Side-chain edits in a minibinder against a DUF4269 protein

The target is a DUF4269 domain-containing protein from Chloroflexota.

Target sequence: MRCGRGERAWGKMDLSRFELARLQQGSANQRAAWRVLTKLAILDILAPFHARLTGTIPIDVDIPGSDLDIICQADDLDALAQLLETHYGHHSSFQIAHKTRYGHPVLVCEFERGGFLIQVYGSSTPVQRQRAWVHMVAEAYLLDLGGEGAREAVRALKRAGEKTEPAFAQVFELAGDPYDVLYALGMHVLGELTRWVFSPSIPPPHAARRRSP

Starting binder sequence: FRLQAELRPYFVRYKELKRARRRARGLDPDGDDEEAAEAREGRDPEDYDPWDIMDILMKALGMENL

Folding the sequences together gives this model.
């Protein structure tokens, strides 16, 4: 179902639009990304960790030099790290860093393939609630509203050196911290708040941070 | 853009819920939850509750004074 017919589309966005196969029929850079990620089999290999492609390439707002971003849910980050090392450890510039974000352990893996910097991010947060996914959903919604004029305005700001989230906030005149605002919008686009607003006795969607939602 | 119009019913309902919650706490129903906004600094956005998310969106669109 498509957003943009003047009807409410909260929770109705077709999430299959972000699937890897959709890149095969897109821009030249999207087709190049499709070939690289397919040859790596990376979403299939990382399927036990619920891997999803995110970032600007799936929503056609990338610029030259945009990387490929993959997110994973992992309760056992060492297992994720070992799987990545086993399958991709021989690739150029391969590195894994165990980091802490907001007091939570995370994994960041990077390597180069086919002219792309590929980044894999792992945390215990379910992938449907991770920042990168929720931001991409919000951005896709905004691009649906703003059309090609907004897309090119975002790209122009990114070429001038802006990061993606600030660029969207500027084009769409969203006040406050762009990262917080796009997260809040993306959660709403996903329909996570509609039930709560009209039935506040229902627990918040992310209050438990469940390992298997 | 049409974003403000699409979100207005949610903001109207959110303000009703906020007034009711403040009344139940013995506070001015039309007052601000400044303490909640300050508590968000340094917190993981993935831990924001629906009150945080609605407050963020309403302020982002300049619709605090519905």
């Amino acid at each position: 179902m498509r957003c943009g017919r003047g009807e409410r589309a909260w929770g109705k966005m077709d999430l299959s639009r972000f699937e890897l196969a959709r890149l095969q029929q897109g821009s030249a850079n999207q087709r190049a990304a499709w070939r690289v990620l397919t040859k790596l089999a990376i979403l299939d290999i990382l399927a036990p960790f619920h891997a999803r492609l995110t970032g600007t390439i799936p929503i056609d707002v990338d610029i030259p030099g945009s990387d490929l971003d993959i997110i994973c849910q992992a309760d056992d980050l060492d297992a994720l790290a070992q799987l990545l090392e086993t399958h991709y450890g021989h690739h150029s510039s391969f590195q894994i860093a165990h980091k802490t974000r907001y007091g939570h352990p995370v994994l960041v893996c990077e390597f180069e393939r086919g002219g792309f910097l590929i980044q894999v991010y792992g945390s215990s947060t379910p992938v449907q609630r991770q920042r990168a996914w929720v931001h991409m959903v919000a951005e896709a919604y905004l691009l649906d509203l703003g059309g090609e004029g907004a897309r090119e305005a975002v790209r122009a700001l990114k070429r001038a050196g802006e990061k993606t989230e600030p660029a969207f906030a500027q084009v769409f005149e969203l006040a406050g911290d762009p990262y917080d605002v796009l997260y809040a919008l993306g959660m709403h686009v996903l329909g996570e708040l509609t039930r709560w607003v009209f039935s506040p006795s229902i627990p918040p969607p992310h209050a438990a941070r469940r390992r298997s939602p | 853009f049409r974003l403000q119009a699409e979100l207005r019913p949610y903001f109207v309902r959110y303000k009703e819920l906020k007034r009711a919650r403040r009344r139940a706490r013995g506070l001015d129903p039309d007052g601000d939850d400044e303490e909640a906004a300050e508590a968000r600094e340094g917190r993981d956005p993935e831990d924001y509750d629906p009150w945080d998310i609605m407050d963020i969106l309403m302020k982002a669109l300049g619709m605090e004074n519905l």

All structures and outcomes described here are computed predictions, and none has been checked by experiment.

Trial 1. The starting binder, serving as the template, receives arginine 2 to alanine, tyrosine 48 to arginine and alanine 60 to isoleucine. Arg2 has no lasting contact, loop residue Tyr48 hydrogen-bonds to target Asp180 and His206, and Ala60, in the third helix, meets target Val181 and forms a backbone hydrogen bond with Ala175. Predicted affinity falls sharply, and the edits are dropped. No reliable binding arrangement emerges, so the responsible edit cannot be identified.

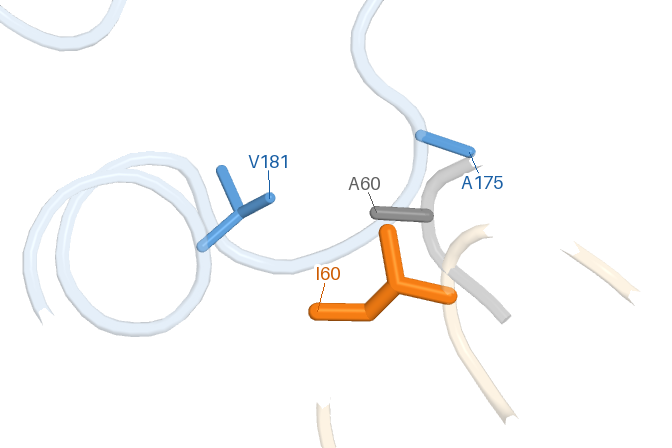
Alanine 60 to isoleucine beside target Ala175 and Val181, with the old side chain gray, the new one orange and target residues blue. Each close-up shows one of several predicted models, with close polar atoms joined by dashes; the text goes by what most predictions agree on, which may be fewer bonds.

Trial 2. The edits are glutamate 6 to tryptophan and proline 9 to aspartate in the first helix, and aspartate 47 to tryptophan in the loop. Glu6 hydrogen-bonds to target Tyr141, Pro9 has no regular partner, and Asp47 grazes target His104 and Arg209. The variant is expected to be a much weaker binder and is discarded. Trp6 lies against target Gly6 and Trp10, and Trp47 against target His104 and His206. The binder shifts, perhaps to accommodate these large rings, and its Leu7 leaves target His188.

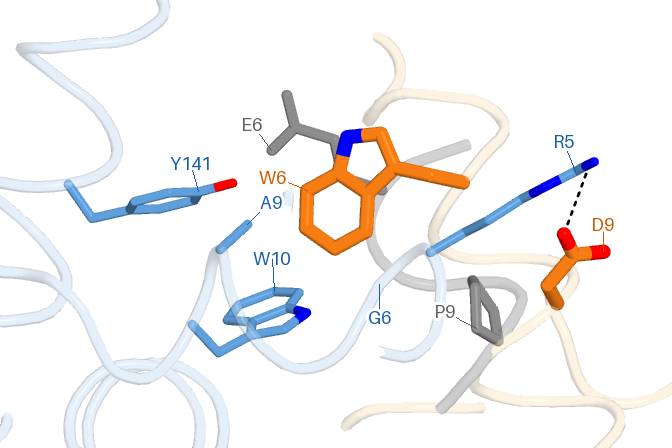
Glutamate 6 to tryptophan and proline 9 to aspartate near target Gly6, Trp10 and Tyr141, with the old binder overlaid on the new pose.

Trial 3. The single edit is leucine 57 to alanine, at a third-helix position resting on target Ala184, Leu185 and His188. Predicted affinity decreases steeply, so Leu57 stays. Alanine only brushes Ala184 and Leu185, suggesting that a methyl group is too short to cover this largely nonpolar patch.

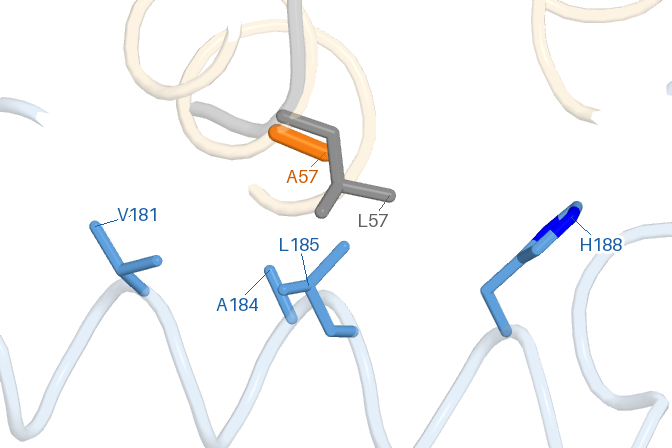
Leucine 57 to alanine opposite target Ala184, Leu185 and His188.

Trial 4. This trial combines leucine 7 to alanine, glutamate 46 to isoleucine and aspartate 49 to asparagine. Leu7 contacts target Trp10 and His188. In the loop, Glu46 hydrogen-bonds to target Thr125 and the Arg131 backbone and lies against Gln130 and Tyr183, while Asp49 skims target His206. The edits are predicted to destabilize the complex severely and are not kept. The binder moves, Ala7 loses His188, and Asn49 has no stable partner. Ile46 still touches Thr125 and Tyr183, but its side chain cannot hydrogen-bond, a plausible part of the cost.

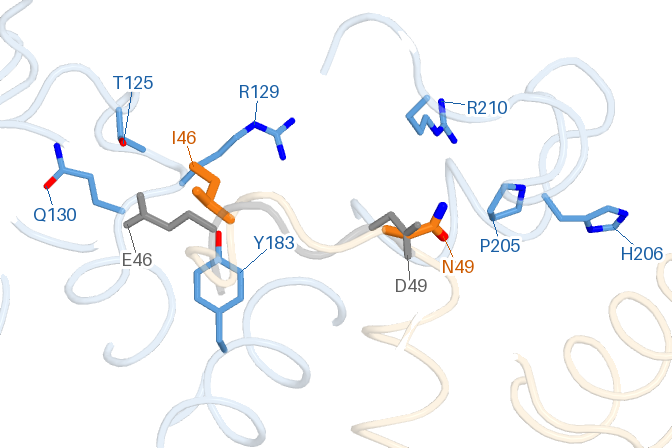
Glutamate 46 to isoleucine and aspartate 49 to asparagine near target Thr125, Gln130, Tyr183 and His206.

Trial 5. Next come leucine 7 to tryptophan, proline 50 to isoleucine and isoleucine 56 to threonine. Leu7 meets target Trp10 and His188. In the third helix, Pro50 touches target Leu193, Trp196 and Pro204, and Ile56 covers target Asp180, Val181 and Ala184. Predicted affinity falls, leaving the template unchanged. Trp7 trades Trp10 for target Leu185 and a hydrogen bond to Tyr141, and Ile50 loses Pro204. Thr56 keeps the same neighbors but offers less nonpolar surface, which may contribute.

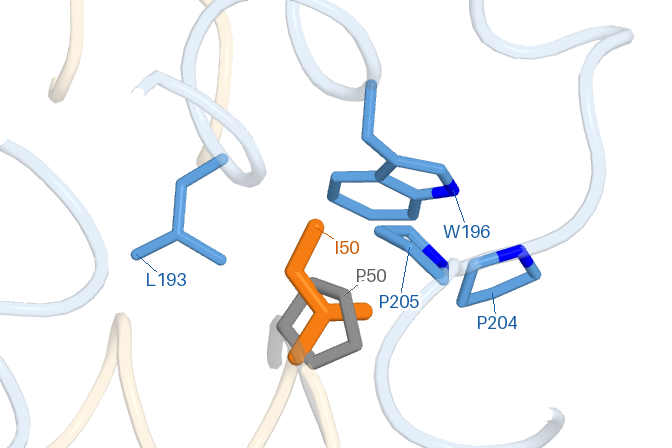
Proline 50 to isoleucine beside target Leu193, Trp196 and Pro204.

Trial 6. The edit aspartate 44 to leucine replaces a loop residue that touches target Tyr102 and forms a salt bridge with Arg131. The result is expected to be a weaker binder, and Asp44 is retained. Leucine contacts target Tyr102 and His104 but cannot pair with arginine's charge. The binder's Glu46 also loses its hydrogen bond to target Thr125, so the aspartate may help position the loop.

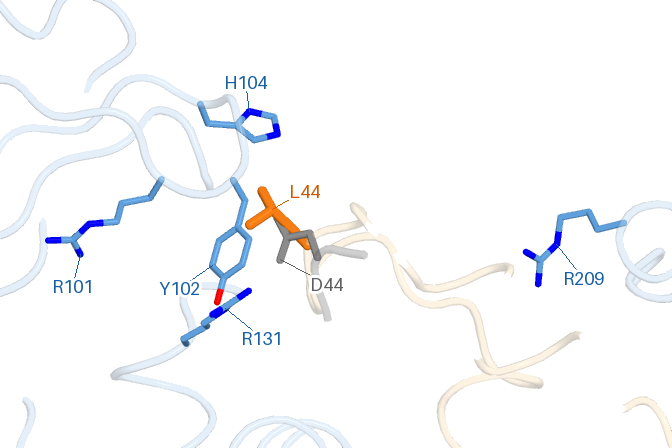
Aspartate 44 to leucine among target Tyr102, His104 and Arg131.

Trial 7. The template receives glutamate 6 to glycine, proline 45 to asparagine and aspartate 47 to glycine. Glu6 bonds to target Tyr141, Pro45 nestles against target Tyr102, Arg131 and Tyr183, and Asp47 lies at the interface's fringe. Predicted affinity decreases greatly, and the variant is set aside. The binder repositions: Gly6 loses its partner, Asn45 turns to target His104 and Ser124, and Gly47 just reaches target Tyr102. Removing a proline and adding glycines may make the backbone too flexible.

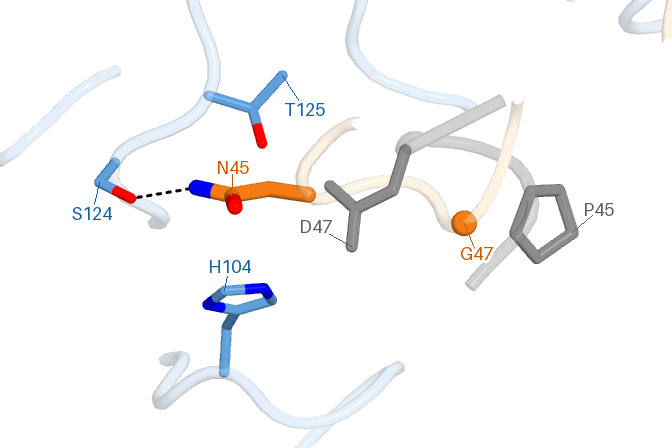
Proline 45 to asparagine and aspartate 47 to glycine near target His104, Ser124 and Thr125, with the old binder overlaid on the new pose.

Trial 8. The edits are leucine 3 to isoleucine, proline 50 to methionine and isoleucine 53 to leucine. Leu3, in the first helix, touches target Tyr141 and Leu145. Pro50 meets target Leu193, Trp196 and Pro204, and nearby Ile53 meets target Ala184, Met187 and Leu193. Predicted affinity rises, and this variant becomes the template. Ile3 keeps only Leu145, Met50 exchanges Pro204 for target Glu192, and Leu53 adds target Tyr183. The binder's Met54 also reaches Trp196. Side chains unbranched near the backbone may fit better at 50 and 53, though no edit can be credited alone.

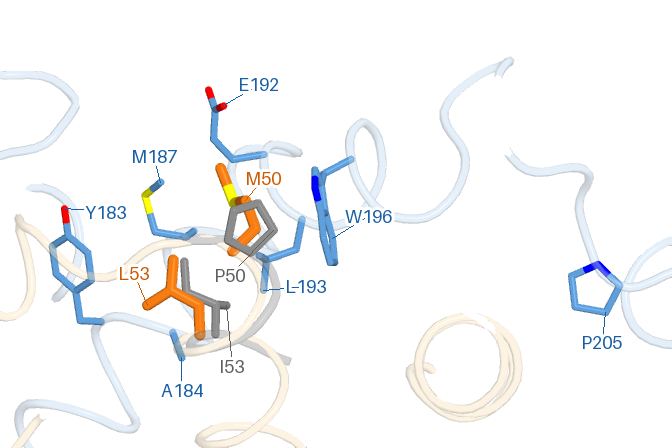
Proline 50 to methionine and isoleucine 53 to leucine against target Tyr183, Met187, Glu192, Leu193 and Trp196.

Trial 9. This trial joins leucine 7 to tyrosine, arginine 43 to tyrosine and alanine 60 to proline. Leu7 rests on target His188, loop residue Arg43 grazes target Tyr102, and Ala60 meets target Ala175 and Val181. Together the edits are predicted to destabilize the complex, and they are dropped. Tyr7 hydrogen-bonds to His188 and Tyr43 to target Arg211, but the bond from binder Glu6 to target Tyr141 disappears. Pro60, lacking an amide hydrogen, loses the backbone bond to Ala175 and may distort its helix.

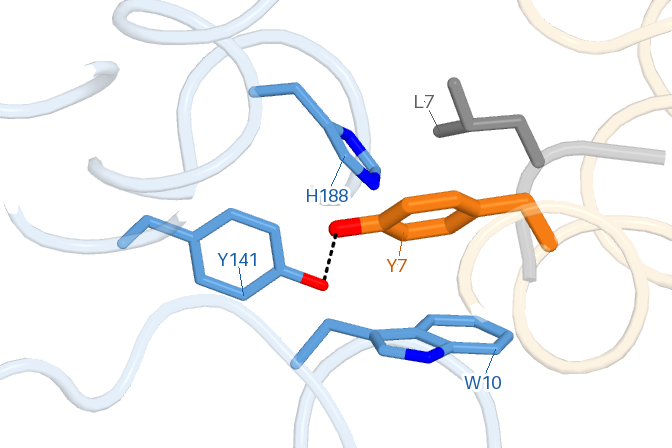
Leucine 7 to tyrosine near target Trp10, Tyr141 and His188.

Trial 10. Here the edits are leucine 17 to isoleucine, methionine 50 to isoleucine and alanine 60 to histidine. Leu17, in the first helix, touches target Val197; Met50 spans target Glu192, Leu193 and Trp196; and Ala60 adjoins target Ala175 and Val181. A much weaker binder is expected, so the template stands. Ile17 keeps Val197, while Ile50 loses Glu192. His60 adds contacts at target Ala175 and Gly176, but binder Ile56 leaves Val181 and Met54 leaves Trp196, hinting that the third helix sits less snugly.

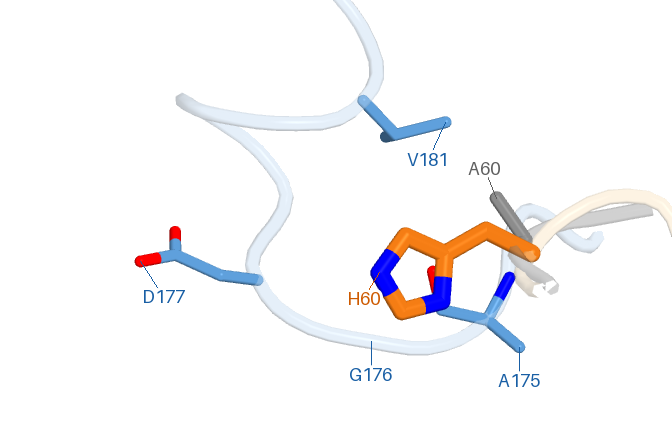
Alanine 60 to histidine beside target Ala175, Gly176 and Val181.

Trial 11. The edit tyrosine 14 to phenylalanine removes the hydroxyl from a first-helix ring lying on target Trp196. Predicted affinity is about the same, and the template keeps Tyr14. Phenylalanine makes the same contact, so the hydroxyl appears dispensable.

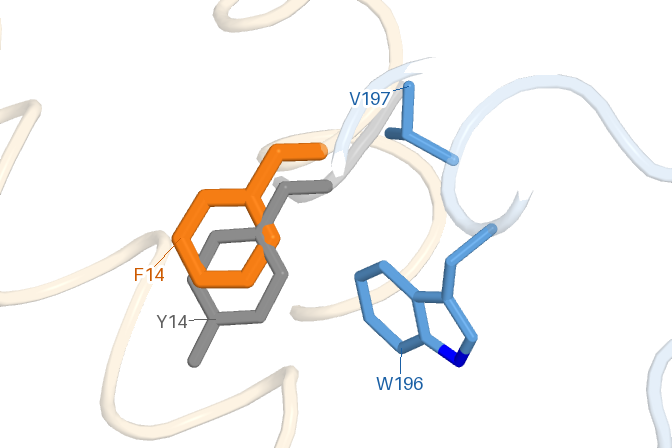
Tyrosine 14 to phenylalanine near target Trp196 and Val197.

Trial 12. The edit is tyrosine 10 to leucine, in the first helix, where the ring contacts target Trp10, His188, Thr194 and Phe198. Predicted affinity increases, and Leu10 joins the template. Leucine keeps Thr194, gains target Val197 and gives up the other partners. A compact aliphatic side chain may sit more comfortably here than a polar-tipped ring, despite reaching less of the target.

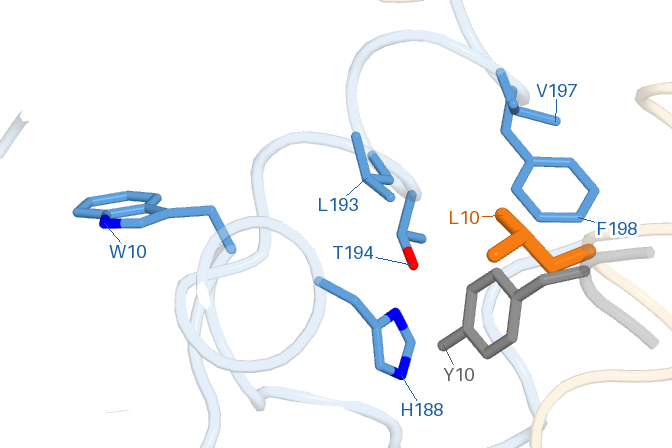
Tyrosine 10 to leucine among target Trp10, His188, Thr194, Val197 and Phe198.

Trial 13. The template receives glutamate 6 to phenylalanine, tyrosine 14 to histidine and methionine 54 to histidine. Glu6 bonds to target Tyr141, Tyr14 leans on target Trp196, and Met54, in the third helix, covers target Leu193, Trp196 and Val197. Predicted affinity falls a long way, and none of the edits is kept. Phe6 cannot make the hydrogen bond, and His14 makes only glancing contact. His54 retains methionine's neighbors but puts a polar ring on a hydrophobic surface, probably a poor match.

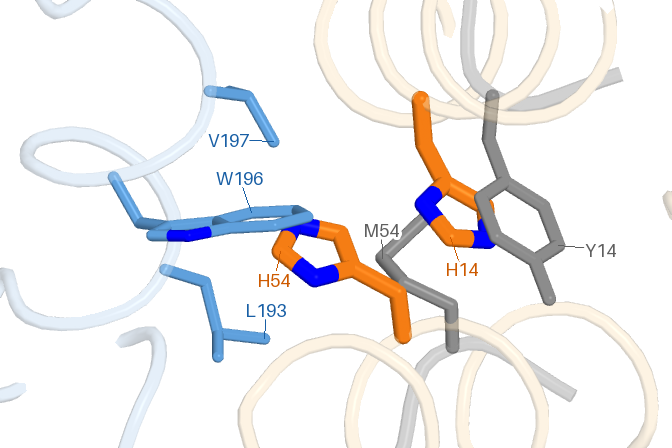
Methionine 54 to histidine and tyrosine 14 to histidine against target Leu193, Trp196 and Val197.

Trial 14. The edits are leucine 17 to phenylalanine, glycine 42 to asparagine and alanine 60 to valine. Leu17 touches target Val197, loop residue Gly42 brushes target Tyr102, and Ala60 meets target Ala175 and Val181. This combination is predicted to destabilize the complex strongly and is discarded. Phe17 switches to target Trp196, and Asn42 remains marginal. Val60 adds target Leu174 but loses the backbone bond to Ala175, possibly because its branched side chain hinders close approach.

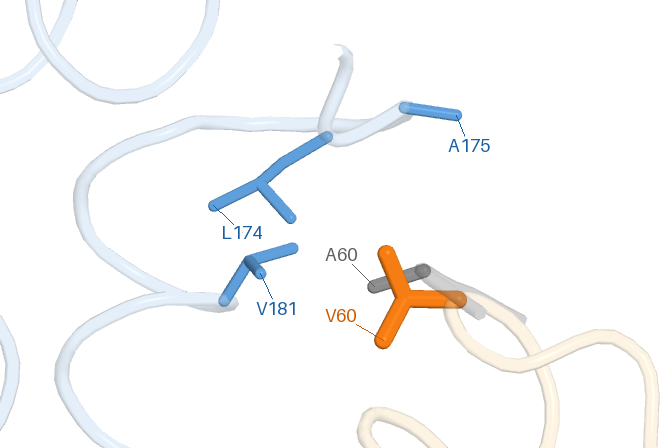
Alanine 60 to valine beside target Leu174, Ala175 and Val181.

Trial 15. The edit leucine 61 to phenylalanine enlarges a third-helix residue that scarcely reaches target Leu174. Predicted affinity is essentially unchanged, and Leu61 stays. The ring settles against target Leu174 and Leu185; the contacts do not explain why this brings no benefit.

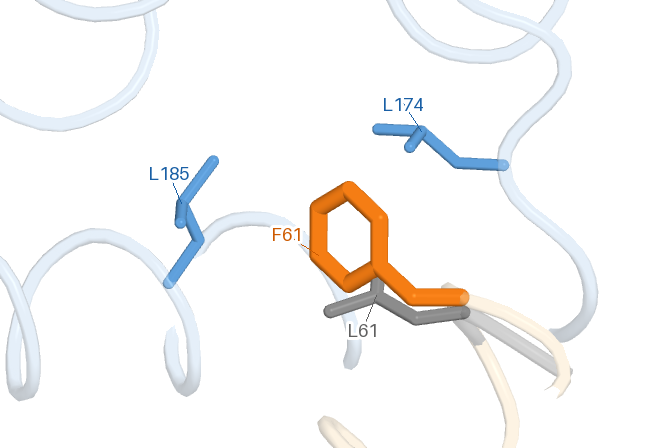
Leucine 61 to phenylalanine near target Leu174 and Leu185.

Trial 16. The edit lysine 59 to arginine alters a third-helix residue that skims target Ala175. The variant is expected to bind about as well as the template and is not adopted. Arginine keeps the charge and the same faint contact, consistent with a peripheral position.

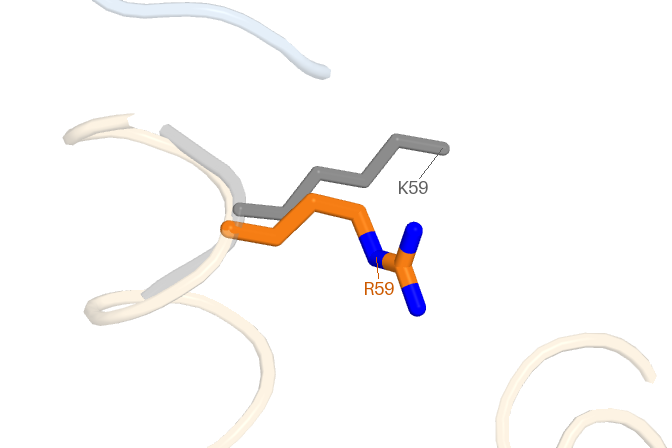
Lysine 59 to arginine, with no target residue close enough to be drawn.

The best design is the template from trial 12, carrying Ile3, Leu10, Met50 and Leu53. It is expected to be a much stronger binder than the starting design, and its interface is modelled with confidence.

Final binder sequence: FRIQAELRPLFVRYKELKRARRRARGLDPDGDDEEAAEAREGRDPEDYDMWDLMDILMKALGMENL

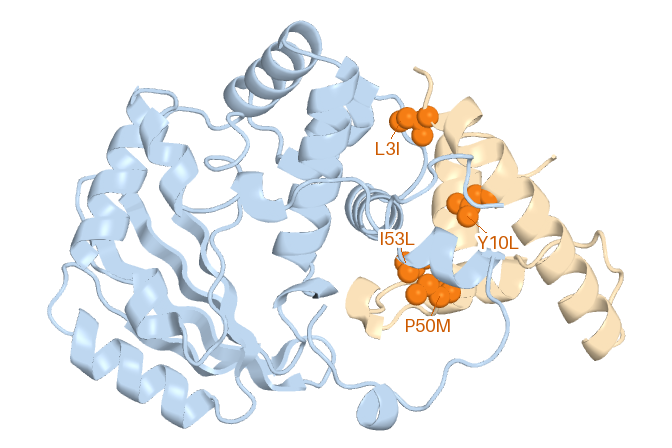
The whole final complex, with the target pale blue, the binder pale orange and side chains that differ from the start as orange spheres.

For this target, the predictions favor nonpolar side chains on two binder helices, supported by polar loop contacts. In the third helix, position 57 needs leucine's reach toward target Ala184, Leu185 and His188, while Met50, Leu53, Met54 and Ile56 cover the surface from target Asp180 to Val197. In the first helix, leucine is favored over tyrosine at position 10, facing target Thr194 and Val197, and either tyrosine or phenylalanine serves at 14, against target Trp196.

In the loop, the predictions favor aspartate over leucine at 44, although its salt bridge is absent from the final model. They also support keeping the hydrogen bonds of binder Glu6, Glu46 and Tyr48 to target Tyr141, Thr125 and Asp180, respectively, along with the binder's Leu7, Pro45 and small Ala60. These positions changed only in combined edits, so that evidence is less direct, as is the case against isoleucine at 50 and polar residues at 54 and 56. The clearest things to avoid are shortening Leu57 to alanine and replacing Asp44 with leucine, and added contact, as at position 61, does not by itself raise predicted affinity.